# A minibinder for a Faecalibacillus phage head closure protein

The target was a phage head closure protein from Faecalibacillus.

Target sequence: MSSSIYDSSKLKRRIKIYRYLGQSDGAGGQLDDWPSKEGYEYVFSRWANVVPISGKYLYEARMAKEEITHDVIVRFNKKLFSLTSKKLHIDYDGRRFDVDYVIDVDDCHKFLKMRCIENHGKRRN

Starting binder sequence: MFFSFEEIERLAYEAINNESVAERVAKKYGQDAANLLMVASDVLSSDKGEQSYVDSEGRYVYVDDDGNTYTFDSKEERKEFKREKIKEILNQ

Modelled complex:
Amino acid sequence: MSSSIYDSSKLKRRIKIYRYLGQSDGAGGQLDDWPSKEGYEYVFSRWANVVPISGKYLYEARMAKEEITHDVIVRFNKKLFSLTSKKLHIDYDGRRFDVDYVIDVDDCHKFLKMRCIENHGKRRN
Amino acid sequence: MFFSFEEIERLAYEAINNESVAERVAKKYGQDAANLLMVASDVLSSDKGEQSYVDSEGRYVYVDDDGNTYTFDSKEERKEFKREKIKEILNQ
Repeated sequence: MSSSIYDSSKLKRRIKIYRYLGQSDGAGGQLDDWPSKEGYEYVFSRWANVVPISGKYLYEARMAKEEITHDVIVRFNKKLFSLTSKKLHIDYDGRRFDVDYVIDVDDCHKFLKMRCIENHGKRRN
Repeated sequence: MFFSFEEIERLAYEAINNESVAERVAKKYGQDAANLLMVASDVLSSDKGEQSYVDSEGRYVYVDDDGNTYTFDSKEERKEFKREKIKEILNQ
């Protein structure tokens, strides 16, 4: 059995990757312009495996701010690996994923794993 | 079983914005063909983005997955370079 999620045949989702151009996380925060993409620069689109992390990996002392919800796996791309991970955001089928950090899987330059938090946005009401 | 270069080029352009194309190709021609299509569609991506753009001097640029940067005097030369890359992939 292959190592189920690091396989080119699993890269079946088409994602769009954006880079936020303003200040990420600071005193002022970021206004949510996601639907319009104002303030974001399109990086490119890629084939991806979008893998939900099952439930509750919670170490409150170690992960006080964020909970990873998905791993998004793509073929290695040096430019993507070089970009500031916390400014990267993914649009998949209208869903927003905020990248926390990026791993070069096994340091082999074959796959990148982007560890992401799905952002559902503030709903009206 | 592989299909003509013209057909894979057409399908790769379709796949840029339509994820169902890869599954369709996998069912009709097998997963190896779909994997090649997916790579080809990333090579043929639009003139926007970090892989294909026009620099401040008006030169057409392509950056491959390893970070190698290629420049061209015309959009047509860049397109032909991309087509040659896809042909190399198909011959692996």

All structures and binding outcomes described here were predicted by computation, and none was measured.

## Trial 1: D to S at position 64

Binder D64, in the second strand, had no lasting contact with the target. Modeled as serine, it appeared to impair binding, and the starting sequence remained the working design. The serine made no steady contact either, so the contacts did not explain the loss.

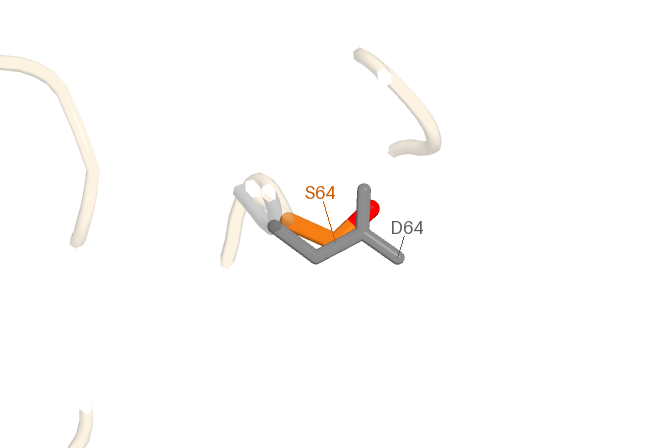
D to S at position 64, with the old side chain gray and the new one orange; target residues, blue in the close-ups, are too distant to appear. In every panel, a dashed line is a polar contact in that particular model; only those that persist from model to model count as bonds in the text.

## Trial 2: A to G at position 22, N to Y at 35, S to F at 41

Binder A22 rested against target W47, binder S41 hydrogen-bonded to that tryptophan, and binder N35 touched target S8. The prediction for the three mutations was strongly unfavorable. The variant could not be placed reliably on the target. Two aromatic rings may have crowded the interface, or glycine may have loosened its helix.

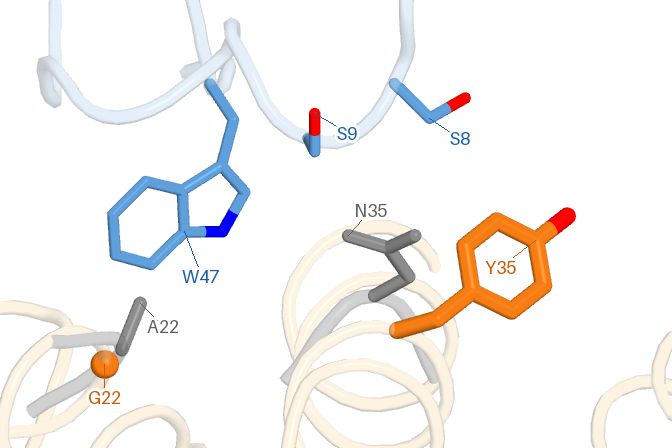
N to Y at 35 and A to G at 22, overlaid on the earlier pose beside target S8, S9 and W47.

## Trial 3: M to K at position 38

Binder M38, in the third helix, lay against target W47 and hydrogen-bonded to it through its own backbone. With lysine there, the binder was predicted to bind more readily, and this became the working design.

The lysine hydrogen-bonded to the backbone of target S8 and L11 while packing against L11 and W47, although binder A15 lost its packing on W47. Lysine probably suited the site because its hydrocarbon stem preserved nonpolar contact while its amino group could reach backbone carbonyls.

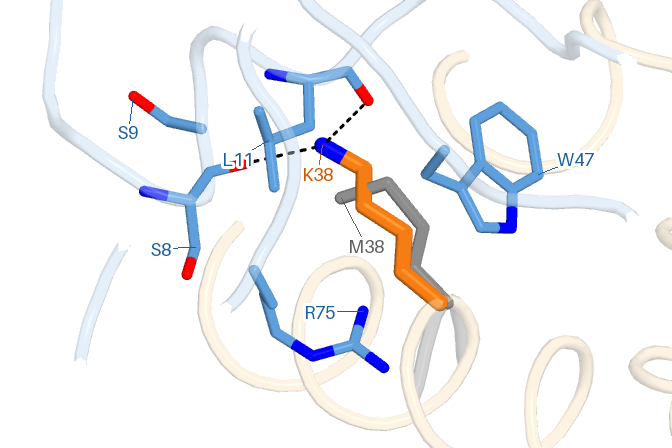
M to K at 38, with target S8, S9, L11, W47 and R75.

## Trial 4: I to Y at position 16, E to D at 19, Q to T at 31

Binder I16 made a backbone hydrogen bond to target R14, and binder Q31 touched target S9. Binder E19 formed a salt bridge with target R13, hydrogen-bonded to Y92 and the R14 backbone, and packed against W47. Predicted binding decreased, and the mutations were dropped.

The tyrosine kept the backbone bond and added contacts with target Y42 and S45, but the threonine only grazed S9. The aspartate still touched R13 and R14 but lost the salt bridge and both hydrogen bonds. Its shorter reach was a plausible, unproven cause.

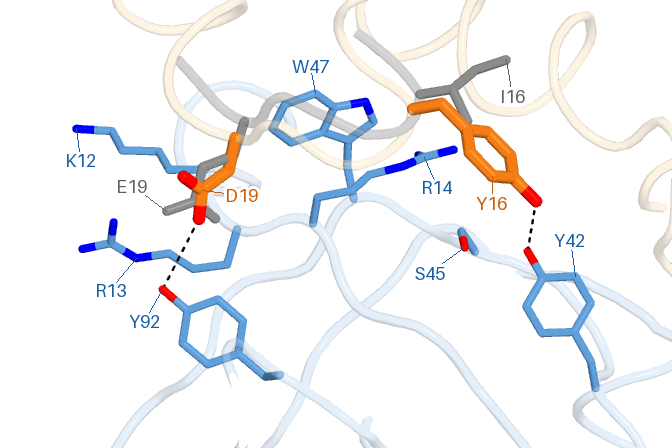
E to D at 19 and I to Y at 16, with target R13, R14, Y42, S45, W47 and Y92.

## Trial 5: A to Q at position 15, N to R at 35, D to K at 65

Binder A15 brushed target R14 and W47, and binder N35 touched target S8. Binder D65, in a loop, formed salt bridges with target R46 and R75, a hydrogen bond with N77 and a backbone bond with K78. The mutations severely compromised predicted affinity. No dependable pose emerged. Placing lysine against two arginines was a likely contributor, though it was not tested alone.

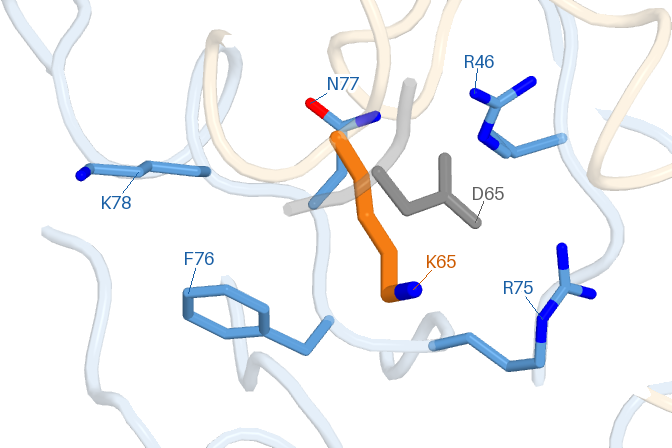
D to K at 65, overlaid on the earlier pose beside target R46, R75, N77 and K78.

## Trial 6: F to M at position 3, S to V at 46, V to I at 63

None of these three binder residues had a steady target contact. The modeled variant appeared to bind better and became the working design, retaining K38.

Of the new residues, only V46 engaged the target, settling against F44. Binder K48 gained contact with target Y42 and binder Q51 with K79, while binder E50 released V43 and Q51 lost its bond to R46. A nonpolar side chain against the phenylalanine ring may have helped, but no mutation could be credited individually.

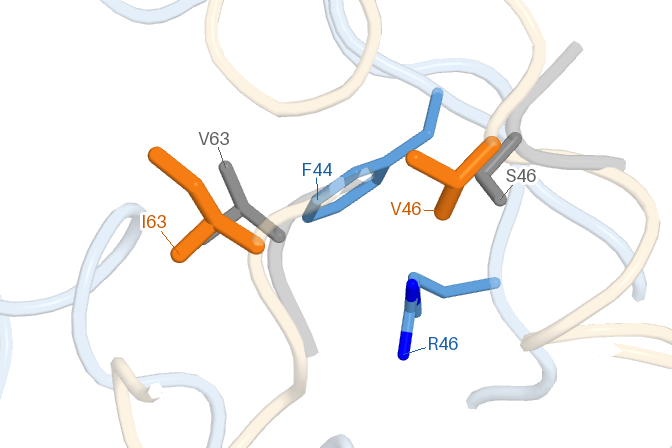
S to V at 46 and V to I at 63, with target F44 and R46.

## Trial 7: I to L at position 16

Binder I16, in the first helix, held target R14 through a backbone hydrogen bond. The prediction for leucine was unfavorable, so isoleucine stayed. Leucine scarcely reached R14. Binder V39, S45 and V46 also lost contacts, while binder D47 gained a bond to target Y42. Moving the side chain's branch point may have shifted how the binder sat.

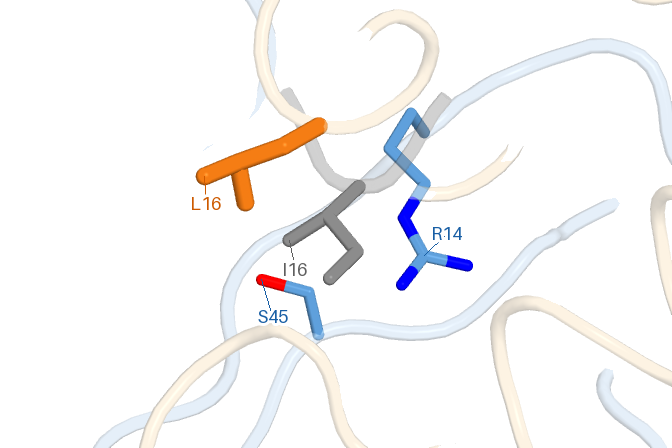
I to L at 16, with target R14 and S45.

## Trial 8: N to Q at positions 18 and 35, K to M at 38

Binder N18 grazed target W47, binder N35 touched S8, and binder K38 bonded to the backbone of S8 and L11. The variant was predicted to bind less readily and was set aside.

Neither glutamine made substantial contact. Methionine packed against target K12 and W47 and regained its backbone bond to W47, but could not replace lysine's side-chain hydrogen bonds. Binder E19 also lost its bond to target Y92. The result agreed with trial 3, although the glutamines may have contributed.

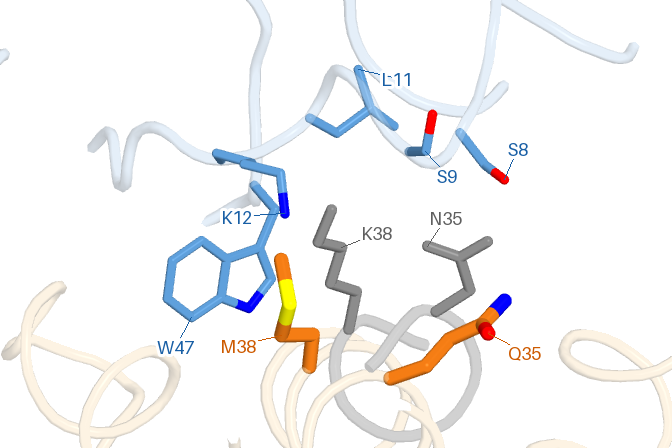
K to M at 38 and N to Q at 35, with target S8, L11, K12 and W47.

## Trial 9: E to W at position 19, N to Q at 35, E to D at 50

Binder E19 linked target R13, R14 and Y92, and binder N35 touched S8. Binder E50 formed a salt bridge with target R19 and touched K79, close to the like-charged E41. Computed binding fell sharply.

Tryptophan packed against R14 and W47 but made none of glutamate's polar bonds. The aspartate paired with K79 instead of R19, the glutamine hardly met S8, and binder K38 lost its bond to S8. As in trial 4, dismantling the network at position 19 was a plausible cause.

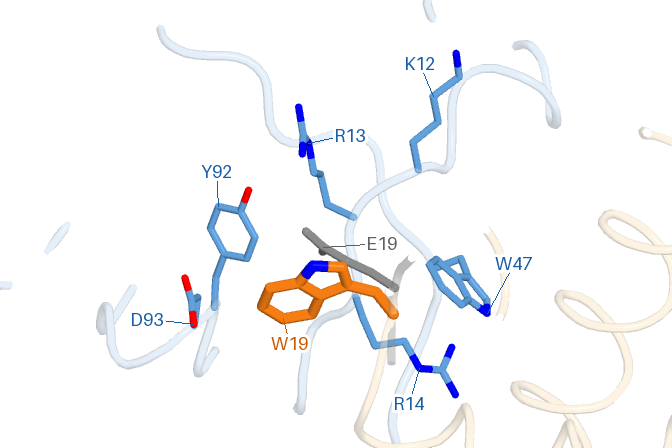
E to W at 19, with target R13, R14, W47 and Y92.

## Trial 10: E to D at position 23

Binder E23, in the second helix, had no lasting target contact. The mutation essentially spared predicted affinity and was not adopted. Aspartate formed a salt bridge with target K12, but such a pair, if exposed to water, may barely repay the cost of desolvation.

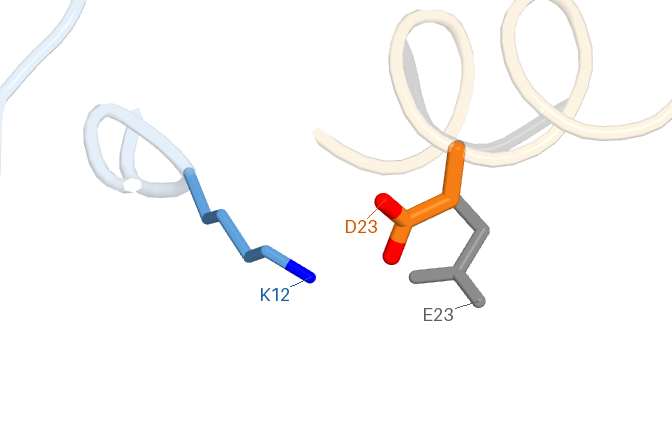
E to D at 23, with target K12.

## Trial 11: K to R at position 87

Binder K87, in the fourth helix, did not engage the target. Modeled arginine appeared to leave binding unaffected, and lysine stayed. Arginine preserved the charge and likewise found no partner.

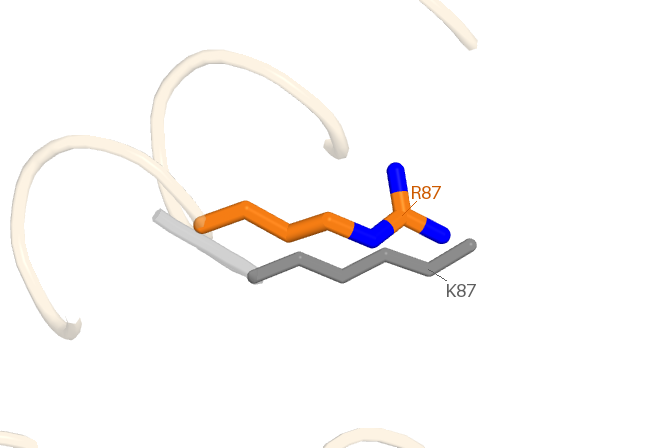
K to R at 87, with no target residue near enough to draw.

## Trial 12: D to R at position 65

Binder D65 bridged target R46 and R75 and bonded to N77 and K78. The prediction for this single mutation was strongly unfavorable. Arginine kept none of those contacts, and binder E19 and D42 each lost a hydrogen bond. This isolated the importance of position 65, where a positive charge was probably repelled by the target's arginine pair.

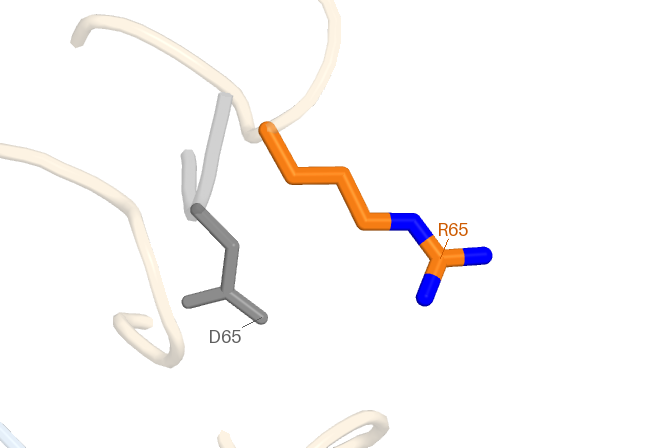
D to R at 65, with the earlier binder overlaid on the new pose and no target residue near enough to draw.

## Trial 13: V to M at position 39, Q to F at 51, E to Q at 84

Binder V39 lay against target R75, binder Q51 bonded to N77 and touched K79, and binder E84 had no steady partner. The variant was predicted to bind about as before and was not kept.

Methionine maintained the R75 contact, and Q84 remained unengaged. Phenylalanine spread across target V43, F44, N77 and K79, its broader packing perhaps offsetting the lost hydrogen bond.

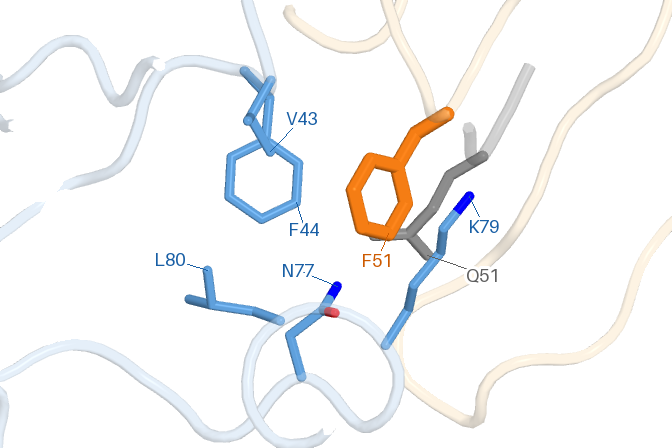
Q to F at 51, with target V43, F44, N77, K79 and L80.

## Trial 14: S to N at position 45

Binder S45, in the third helix, hydrogen-bonded to the backbone of the target's own S45. Predicted binding decreased, so serine stayed. Asparagine bonded instead to target R14 and Y42, while binder D42 lost its packing against R75. The larger side chain may have fitted poorly despite its new bonds.

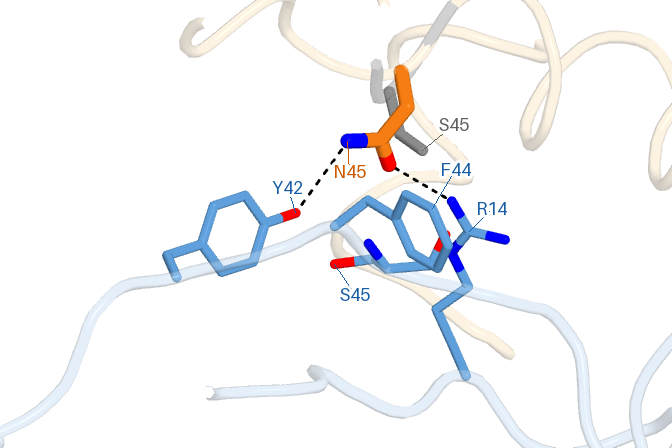
S to N at 45, with target R14, Y42, F44 and S45.

## Trial 15: E to D at position 23, S to G at 45, Q to F at 51

Binder E23 had no steady partner, binder S45 bonded to the target backbone, and binder Q51 met target N77 and K79. The mutations left predicted affinity roughly unchanged and were not carried forward.

Aspartate again paired with target K12, and phenylalanine made the same contacts as before. Glycine made none, but binder E50 gained backbone bonds to target Y42 and V43. The serine's bond therefore seemed dispensable in this combination.

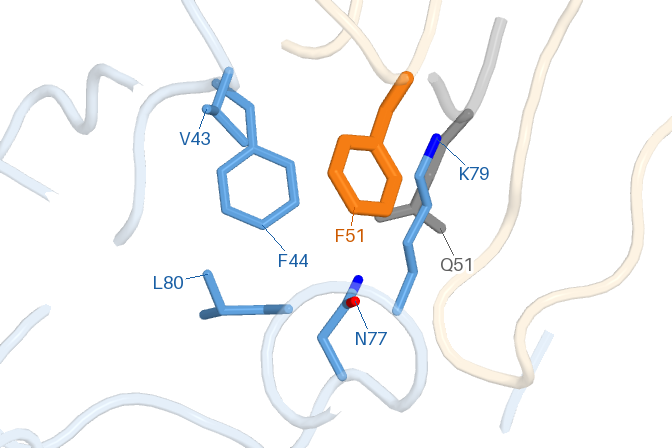
Q to F at 51, with target V43, F44, N77, K79 and L80.

## Trial 16: V to D at position 39, E to A at 50, D to Y at 65

Binder V39 touched target R75, binder E50 paired with R19, and binder D65 paired with R46 and R75. In the model, these mutations appeared to impair binding severely.

All three replacements made only glancing contacts. The salt bridges from positions 50 and 65 disappeared, and the new aspartate formed none with R75. An acid apparently needed the right placement as well as the right charge.

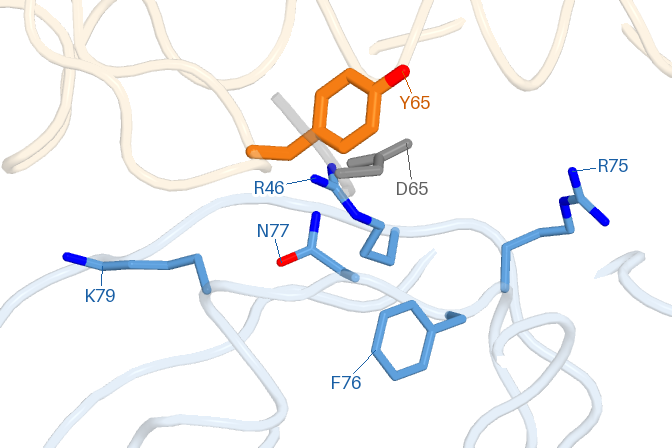
D to Y at 65, with target R46, R75, F76, N77 and K79.

## Trial 17: V to M at position 39, S to G at 45, Q to F at 51

Binder V39 lay against target R75, binder S45 bonded to the target backbone, and binder Q51 met N77 and K79. The prediction was neutral, and the working design stood.

Methionine kept the R75 contact, phenylalanine again covered target V43, F44, N77 and K79, and glycine touched nothing steadily. Binder E50 again bonded to the backbone of target Y42 and V43, possibly compensating for the missing serine.

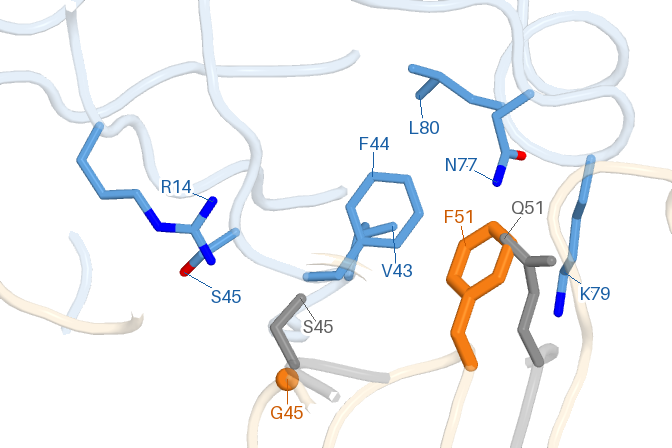
Q to F at 51 and S to G at 45, with target R14, V43, F44, S45, N77 and K79.

## The final design and the target's preferences

The best design came from trial 6, carrying M3, K38, V46 and I63. It was predicted to bind better than the starting design, with a confidently modeled interface.

Final binder sequence: MFMSFEEIERLAYEAINNESVAERVAKKYGQDAANLLKVASDVLSVDKGEQSYVDSEGRYVYIDDDGNTYTFDSKEERKEFKREKIKEILNQ

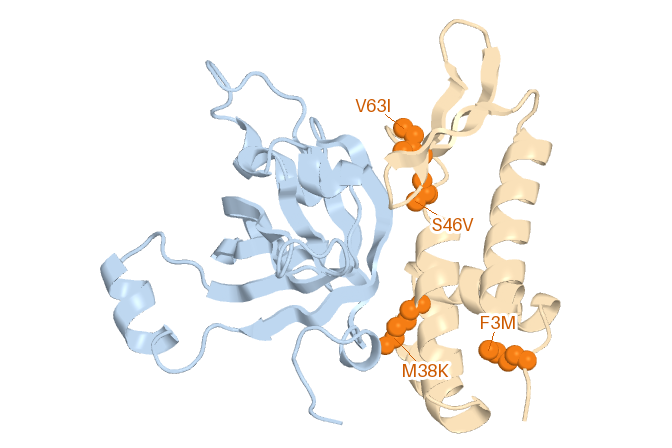
The final complex, with the target pale blue, the binder pale orange and the mutated side chains as orange spheres.

The predictions favored well-placed acids against this target's arginines. Binder D65 paired with target R46 and R75 and had the most direct support. Binder E19 engaged R13, R14 and Y92, and both variants that replaced it fared worse, though with other mutations present. Binder D42 bridged R14, R46 and R75 but was never varied, and binder E50 paired with R19.

Around target W47, the models favored lysine at binder position 38, combining packing with bonds to the target backbone, and retained the small A22 and S41. They preferred isoleucine to leucine at 16 and a small residue at 45. Valine at 46 supplied nonpolar contact with target F44, though its benefit was not isolated. Binder positions 23, 39 and 51 tolerated aspartate, methionine and phenylalanine, respectively, without gain.

Above all, the predictions argued against a positive charge at binder position 65. They also disfavored serine at 64, asparagine at 45, and combinations that removed the glutamate at 19 or put bulky residues at 35 and 41. A new contact alone did not ensure better predicted binding.